# Fitting a nanobody to a Death-on-curing protein

How do you hold on to a surface that is part oil and part charge? Our target, the Death-on-curing protein from Ancylobacter, offers helices and loops where hydrophobic side chains lie among arginines and glutamates. A binder has to cover the former without stranding the latter away from water. Every structure and outcome here is a computed prediction, untested by experiment.

Here is the target: MSEPRWISADFVIELNRRLVEISGEPFLLRDEGLLESALAVPQNRWHYDQVQDLPLLGLGLAIAIGKNHPFGQGNKRTAWAAMLAFFAVNRLALLDEDAVAHADMFIAVVTGELPAENLLAAMTIREE

And here is our starting binder, a nanobody: EVQLVESGGGLVQAGGSLRLSCVASGINDGMDFMAWYRQPPGNERDWVATILSSLTYYADSVKGRFTVSRDNAKNTLYLQMNSLEPEDTATYYCWDYLRFIWGQGTLVTVSS

Predicted structure:
């Protein structure tokens, strides 16, 4: 039960910059503190709440970024990509190749239209 | 429409080397947020390596033997695989974090 590899603020900022560039939207980091707060969520759960379920920590990271809205544009897509990178660097594999369908469900979770538990249950994630 | 096409797989003896390529078509903004995965025969897909702008990450099983790199002028991601072992036998896929797409895969077979 070793400590997970955490996704850095610099990585998430670079993800957003490139995602908004692809869509032709301007890059803006609205509030670095909101980003840092979102990144701390899964770390605090690991350290203080003893949450060791990596799928749950990764989804929690994505929800925190999506809800904290630290960027001008592309927050939800950035959040999802950051979660996928977190899974990869922690030796998790998402077995369902329909990442677009999961990203659509994630949008519904962030807006409050779908419970987070439903998305977690729909994600087939293998731990290594 | 963006497509990823892997190449460079083949049969190699243990201890040998191969260099895989993943070429992206339909993009002009680079290969900065990419990964390599592999799927051993009869098994599920495993993470191999990730490149995030200037940072690289490797699975423990390949660290020190594999190197990910890119040539953005050619829209190409590379995986240099050295000191290959039979356990490295798999179909290798590239993944694009920005576009959420997979390549078609290239088969690597390492014989003892």
């Amino acid at each position: 039960m070793s400590e997970p590899r955490w996704i850095s603020a610099d990585f998430v900022i670079e993800l957003n910059r490139r995602l908004v560039e692809i869509s032709g939207e301007p890059f803006l980091l609205r509030d670095e503190g909101l980003l840092e707060s979102a990144l701390a969520v899964p770390q605090n759960r690991w350290h203080y709440d003893q949450v060791q379920d990596l799928p749950l920590l990764g989804l929690g990271l994505a929800i925190a970024i999506g809800k904290n809205h630290p960027f001008g544009q592309g927050n939800k897509r950035t959040a999802w990509a950051a979660m996928l990178a977190f899974f990869a660097v922690n030796r998790l594999a998402l077995l369902d190749e329909d990442a677009v369908a999961h990203a659509d469900m994630f949008i519904a979770v962030v807006t409050g239209e779908l419970p987070a538990e439903n998305l977690l249950a729909a994600m087939t994630i293998r731990e290594e | 429409e963006v497509q990823l096409v892997e190449s460079g797989g083949g049969l190699v003896q243990a201890g040998g080397s191969l260099r895989l390529s993943c070429v992206a078509s339909g993009i002009n903004d680079g290969m900065d947020f990419m990964a390599w995965y592999r799927q051993p025969p009869g098994n599920e897909r495993d993470w191999v390596a990730t490149i995030l702008s200037s940072l690289t990450y490797y699975a423990d099983s390949v660290k020190g033997r594999f190197t990910v790199s890119r040539d953005n002028a050619k829209n190409t991601l590379y995986l240099q695989m050295n000191s290959l072992e039979p356990e490295d036998t798999a179909t290798y896929y590239c993944w694009d974090y920005l576009r959420f797409i997979w390549g078609q895969g290239t088969l690597v077979t390492v014989s003892s």

We number sequentially along each chain, without an antibody numbering scheme. Each mutant is built from, and compared with, the best design so far, which we call the parent.

## 1. F100A

The interface after F100A is plausibly less stable. In the parent, this CDR3 phenylalanine rests against the target's R77, W80, A81 and L84. With alanine, no reliable binding pose emerges, presumably because a methyl group cannot replace what the ring covers. We keep the parent.

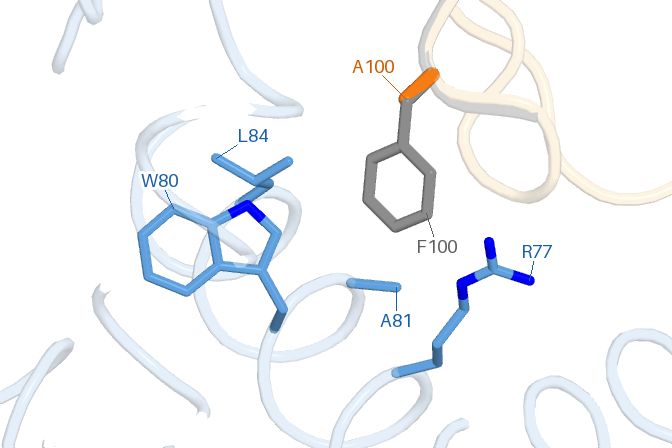
F100A overlaid on the parent's pose near target R77, W80, A81 and L84, with the old side chain gray, the new one orange and target residues blue. These views use one predicted model apiece and draw its polar contacts as dashes; some don't hold up in repeat predictions, and the text doesn't count them.

## 2. Y58W

With Y58W, the predicted interaction is reinforced. Yet neither tyrosine nor tryptophan at this CDR2 position makes a consistent contact with the target, so the contacts do not explain the gain. This mutant becomes the parent.

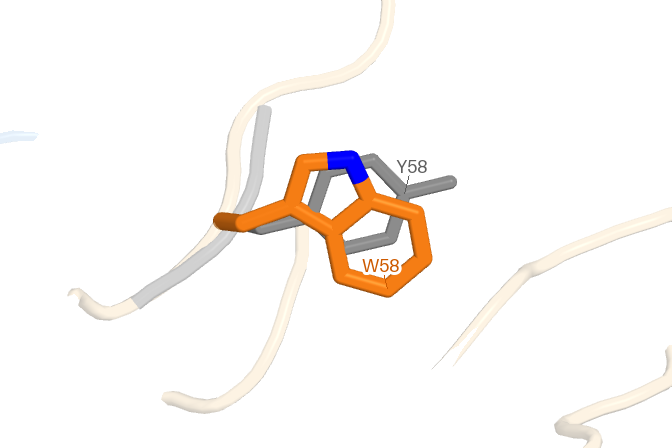
Y58W, with no target residue close enough to draw.

## 3. G30R

Consider G30R, which is expected to improve binding. The CDR1 glycine only grazes target R18. Arginine lies against R18 and forms a salt bridge with target E21. The new contacts seem to outweigh both the meeting of like charges and the loss of binder D29's backbone hydrogen bond to R18. We carry R30 forward.

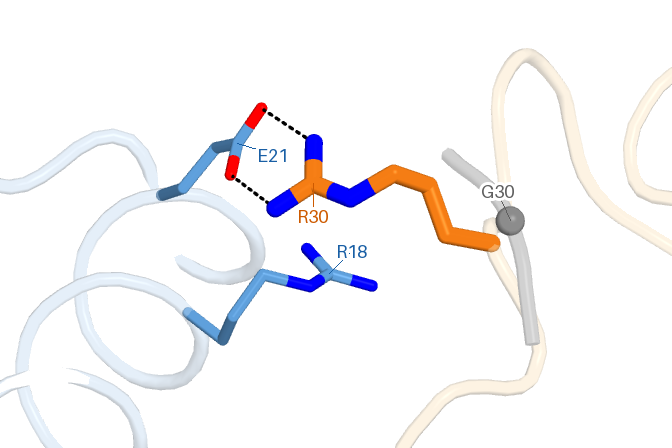
G30R beside target R18 and E21.

## 4. S53K

Next is S53K, and predicted binding worsens. This CDR2 serine hydrogen-bonds to target E14, while lysine leans on E14 and makes a salt bridge. Binder W95 also gains contact with target E97. That all sounds favorable and leaves the loss unexplained, so remember that an added salt bridge guarantees nothing. Serine stays.

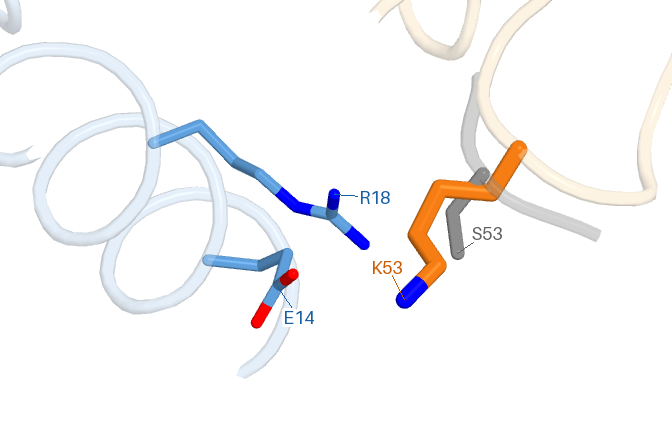
S53K with target E14 and R18.

## 5. L52I+Y97H

The L52I+Y97H mutant's predicted affinity sinks far below the parent's. In the parent, L52 in CDR2 meets target F11, and Y97 in CDR3 covers target L84 and A85. The mutant has no dependable pose. Isoleucine branches closer to the backbone, and histidine is smaller and more polar than tyrosine. Either might disturb these hydrophobic contacts, but we cannot separate them, and we keep neither.

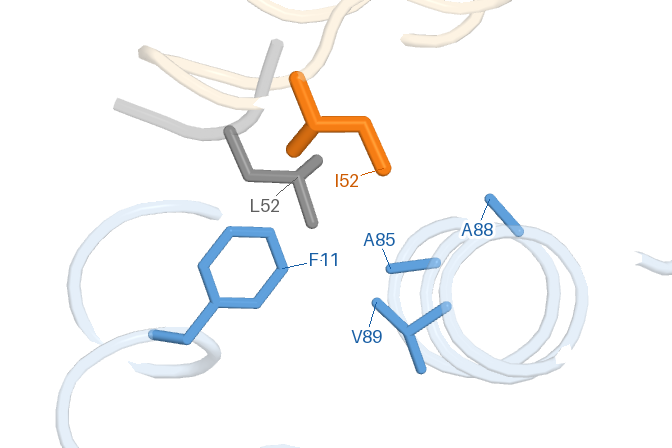
L52I among target F11, A85, A88 and V89.

## 6. D32L

After D32L, the modelled interface is much less stable. The CDR1 aspartate sits against target R18 and forms a salt bridge with it, despite the like charge of target E14 nearby. With leucine, the binder finds no convincing placement. We can infer that R18 needs an acidic partner here, and we retain D32.

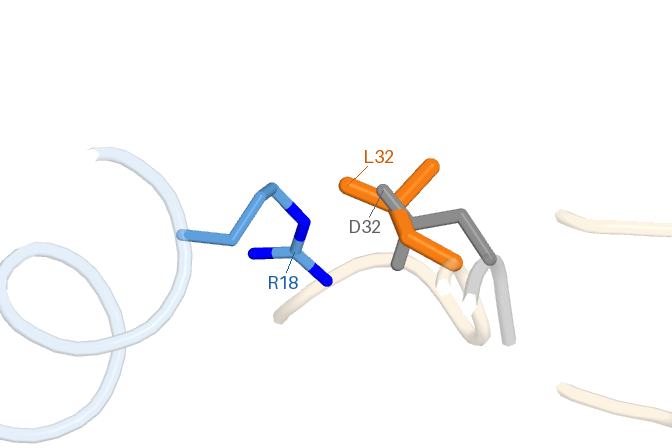
D32L overlaid on the parent's pose beside target R18.

## 7. F100Q

F100Q undermines the predicted interaction. Where the CDR3 phenylalanine presses against target R77, W80, A81 and L84, glutamine merely brushes R77, W80 and A81. Like alanine, it appears to give up the ring's contacts without supplying anything in return. The parent stands.

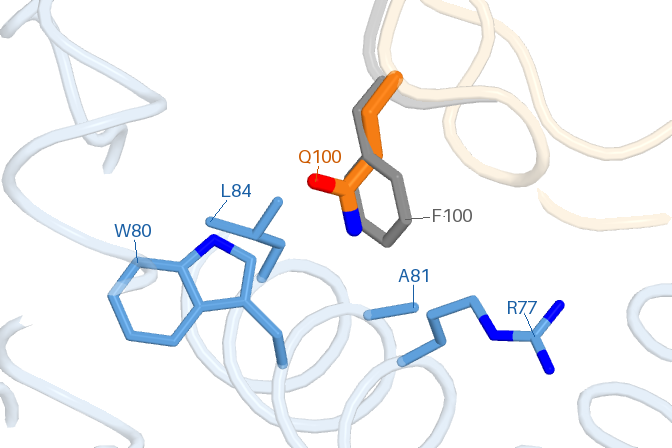
F100Q with target R77, W80, A81 and L84.

## 8. F100R

Now consider F100R, which is predicted to improve binding greatly. Arginine gives up the ring's contacts with target R77, A81 and L84, but keeps W80, reaches A99 and forms a salt bridge with E97. Its long stem can lie against nonpolar groups while its tip pairs with an acid, a combination that alanine and glutamine lack.

The framework joins in too. Binder Y37 hydrogen-bonds to the backbone of target L94 and contacts L95, and binder W47 meets target A93, although binder F33 loses target R18. The gain may therefore reflect a wider resettling of the nanobody. This is our new parent.

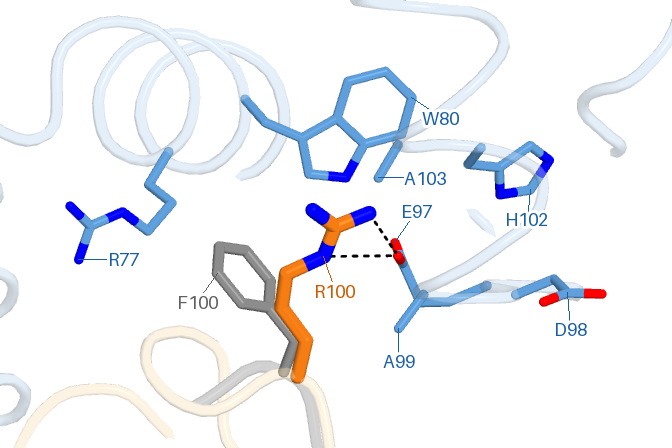
F100R with target R77, W80, E97, D98, A99, H102 and A103.

## 9. Y57M

We turn to Y57M, where computed binding worsens sharply. The CDR2 tyrosine lies over target A88 and V89, and methionine yields no trustworthy pose. Both side chains can make hydrophobic contacts, so the flat, rigid ring may be what this patch needs. We keep tyrosine.

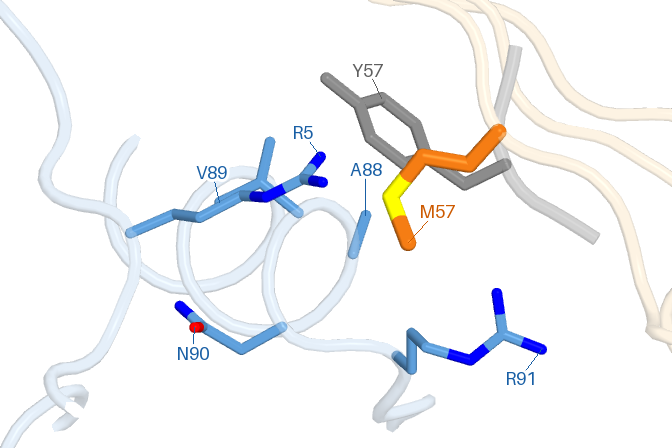
Y57M near target R5, A88, V89, N90 and R91.

## 10. F33W

The F33W mutant's affinity is predicted to fall far below the parent's. F33, in CDR1, nestles against target F11, E14 and L15. With tryptophan, no clear binding arrangement appears. The larger ring system probably does not fit a space that suits phenylalanine, and we leave it behind.

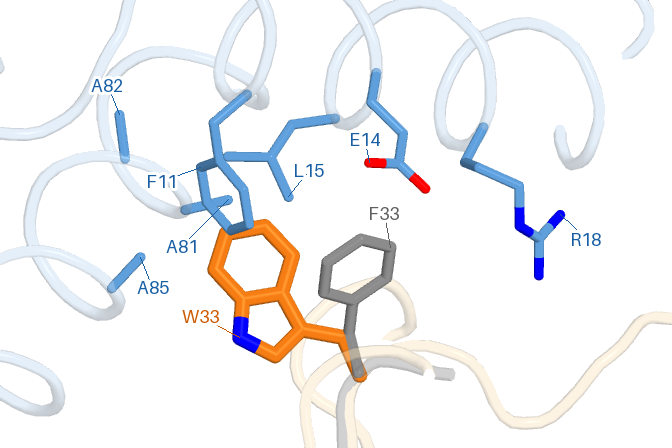
F33W overlaid on the parent's pose among target F11, E14, L15, R18, A81, A82 and A85.

## 11. Y57Q

The interface after Y57Q is plausibly far less stable. Glutamine trades the CDR2 tyrosine's cover of target A88 and V89 for a hydrogen bond to target R91. Binder Y37, Y97 and R100 gain contacts with target E97, but CDR1 loosens: R30 loses its packing against target R18 and its salt bridge to E21, and F33 loses target E14. Taken with methionine, this suggests that the ring helps seat the whole binder. Y57 stays.

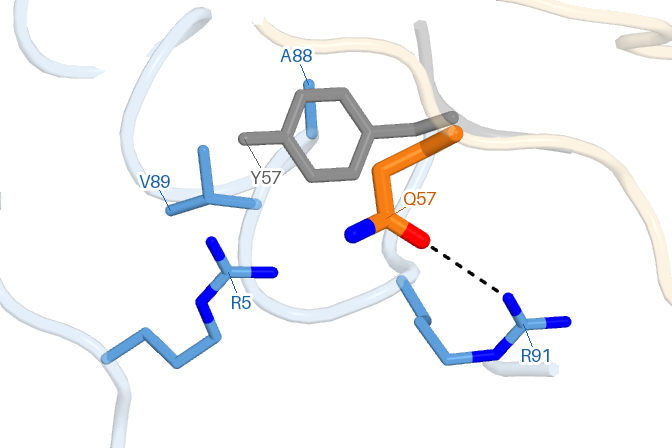
Y57Q with target R5, A88, V89 and R91.

## 12. R30V+L98M

With R30V+L98M, the predicted interaction is severely undermined. In the parent, R30 in CDR1 engages target R18 and E21, while L98 in CDR3 fits against target R18, L19 and I22. The mutant cannot be placed with confidence. Valine cannot make the salt bridge, and methionine reshapes a hydrophobic contact, but we cannot assign the loss to either. Both are dropped.

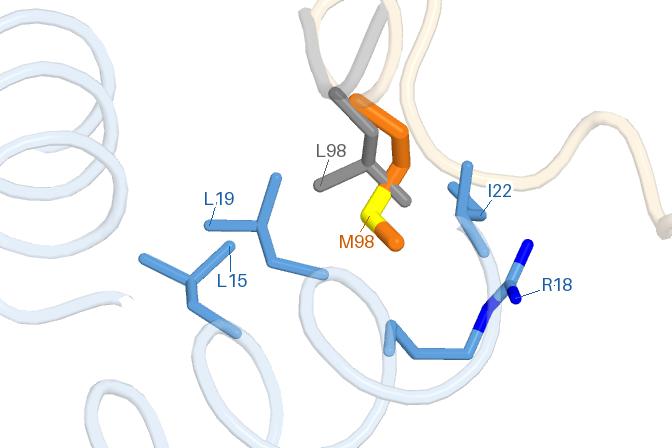
L98M overlaid on the parent's pose with target L15, R18, L19 and I22.

## 13. L52Y

Consider L52Y, which is expected to weaken binding greatly. The CDR2 leucine now touches target F11 and A85, and tyrosine leaves us without a credible pose. A long, rigid ring with a polar tip is probably a poor match for this space between hydrophobic side chains. Leucine remains.

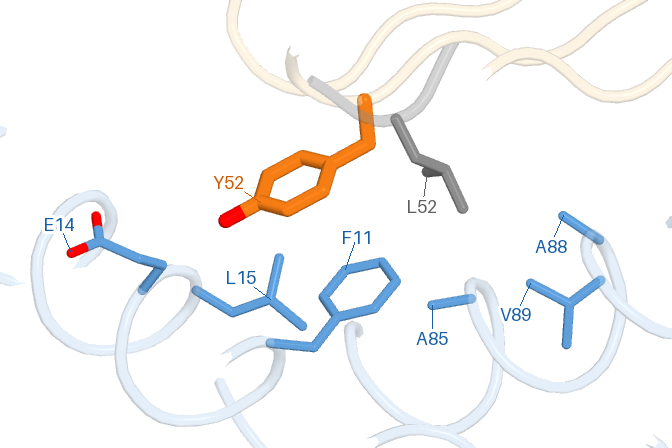
L52Y among target F11, E14, L15, A85, A88 and V89.

## 14. L98W

For L98W, the prediction is that binding becomes much worse. The CDR3 leucine sits against target L19, I22 and R18, whereas the tryptophan mutant has no well-defined pose. Extra hydrophobic surface helps only where there is room, and this stretch of helix may have none. We keep L98.

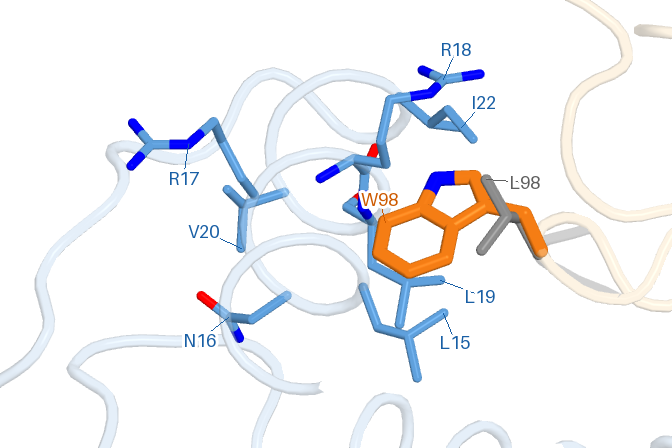
L98W overlaid on the parent's pose along target L15, N16, R17, R18, L19, V20 and I22.

## 15. S53D+Y97I

The S53D+Y97I mutant's predicted affinity rises above the parent's. In CDR2, S53 by now only skims target E14, and aspartate makes no lasting contact. In CDR3, Y97 rests on target L84, while isoleucine just grazes A81 and L84. Binder F33 also loses target E14, and binder K63 approaches the like charge of target R91. These contacts do not account for the gain, and neither mutation can claim it alone. We carry both forward.

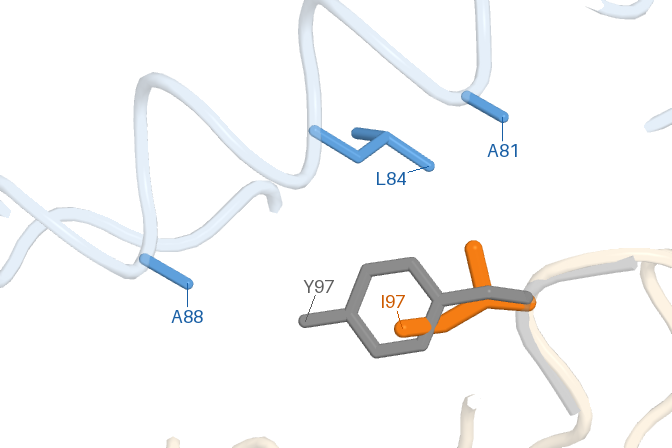
Y97I beside target A81, L84 and A88.

## 16. D32E

The interface after D32E is plausibly about as stable as before. Glutamate preserves this CDR1 position's salt bridge with target R18 and remains near target E14. Binder residues 32 and 30 stop packing against R18, while F33 starts to, and binder I97 settles onto target A81. Set beside leucine, this suggests that charge matters more than exact length. With no clear gain, we keep aspartate.

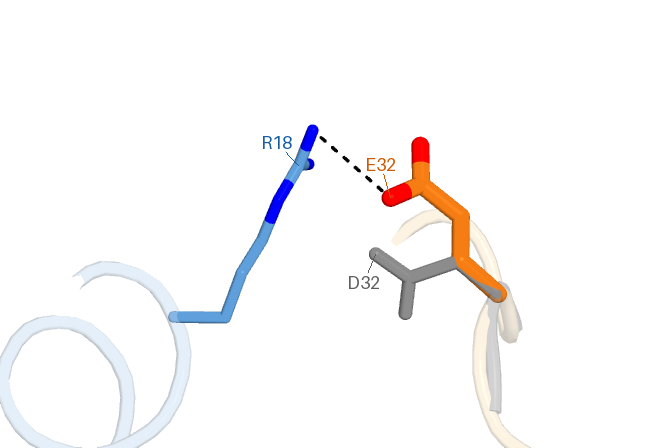
D32E beside target R18.

## 17. F33V

F33V strongly undermines the computed interaction. The CDR1 phenylalanine contacts target F11 and L15, and with valine the pose becomes uncertain. Valine is presumably too short to span them. Since tryptophan also fares badly, this position seems to need a particular size and shape. F33 stays.

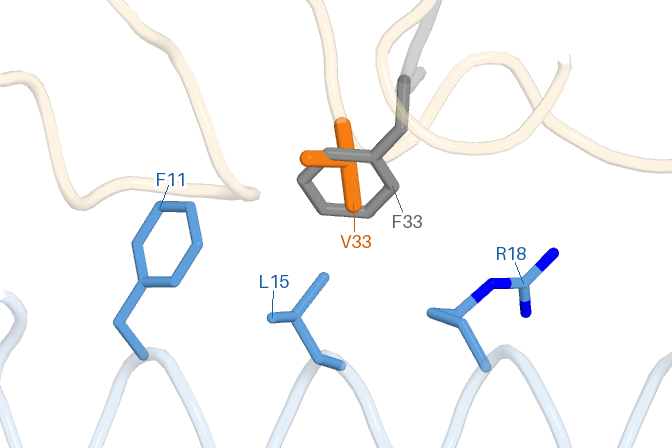
F33V overlaid or shown near target F11, L15 and R18.

## 18. R30E

Consider R30E, which is predicted to worsen binding greatly. In this parent, the CDR1 arginine forms its salt bridge with target E14, lies against target R18 and hydrogen-bonds to it through the backbone. Glutamate only brushes R18. Binder D32 also stops packing on R18, and binder W47 shifts from target R126 to E128. An acid might seem a natural partner for R18, but the flanking E14 and E21 probably repel it. We keep arginine.

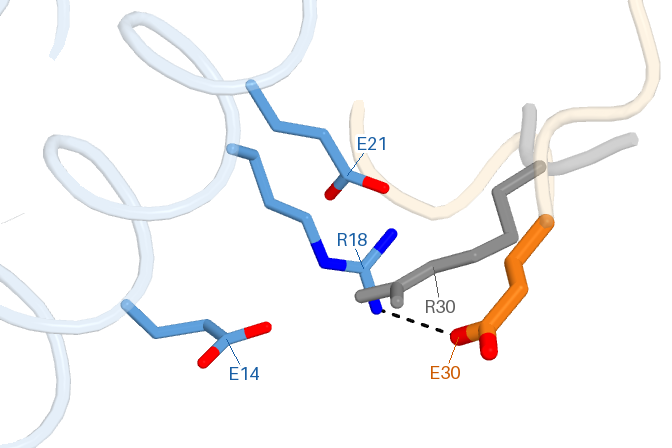
R30E with target E14, R18 and E21.

## 19. L52Y

We return to L52Y, now on the parent carrying S53D+Y97I, and predicted binding again worsens sharply. This time there is a pose. The CDR2 tyrosine keeps leucine's contacts with target F11 and A85 and hydrogen-bonds to the A85 backbone. Binder F33, R100 and W102 gain contacts with target R18, E97 and D98, respectively. None of this explains the loss, though a strained fit would agree with the earlier result. Leucine stays.

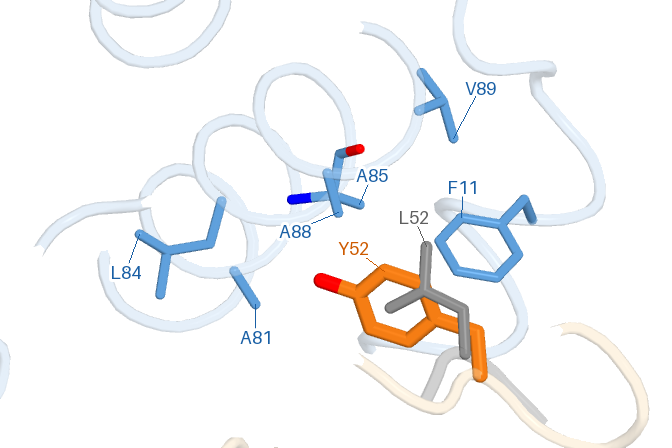
L52Y among target F11, A81, L84, A85, A88 and V89.

## What this target wants

Our best design carries G30R+S53D+Y58W+Y97I+F100R. It has a confidently modelled interface and is predicted to bind far better than the starting nanobody.

Here is its sequence: EVQLVESGGGLVQAGGSLRLSCVASGINDRMDFMAWYRQPPGNERDWVATILDSLTYWADSVKGRFTVSRDNAKNTLYLQMNSLEPEDTATYYCWDILRRIWGQGTLVTVSS

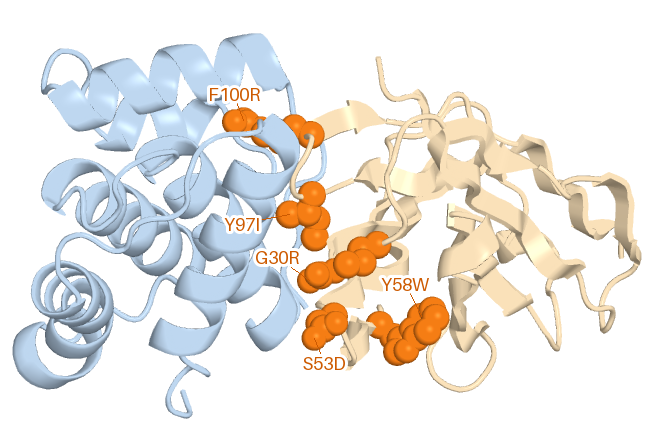
The final complex, with the target pale blue, the binder pale orange and side chains that differ from the start as orange spheres.

On the hydrophobic helices, the predictions favor a close match of shape. The binder does best with phenylalanine at 33 against target F11 and L15, leucine at 52 against F11 and A85, tyrosine at 57 over A88 and V89, and leucine at 98 against L19 and I22.

Among the charges, they favor an acid at binder position 32 for target R18, arginine at 30 within reach of target E14 or E21, and arginine at 100, lying on target W80 and pairing with E97. The framework extends the modelled interface, with binder Y37 and W47 on the target's loop from R91 to L95, and binder D46 and D60 paired with target R126 and R91. W58 and the D53 and I97 pair are also favored, for reasons the contacts leave unclear.

The predictions argue against bulkier rings at binder positions 33, 52 and 98, against valine at 33, and against giving up the ring at 57. They also disfavor leucine at 32, glutamate at 30, lysine at 53, and alanine or glutamine at 100. What they favor is hydrophobic side chains of the right size, with each charge suited to all its neighbors.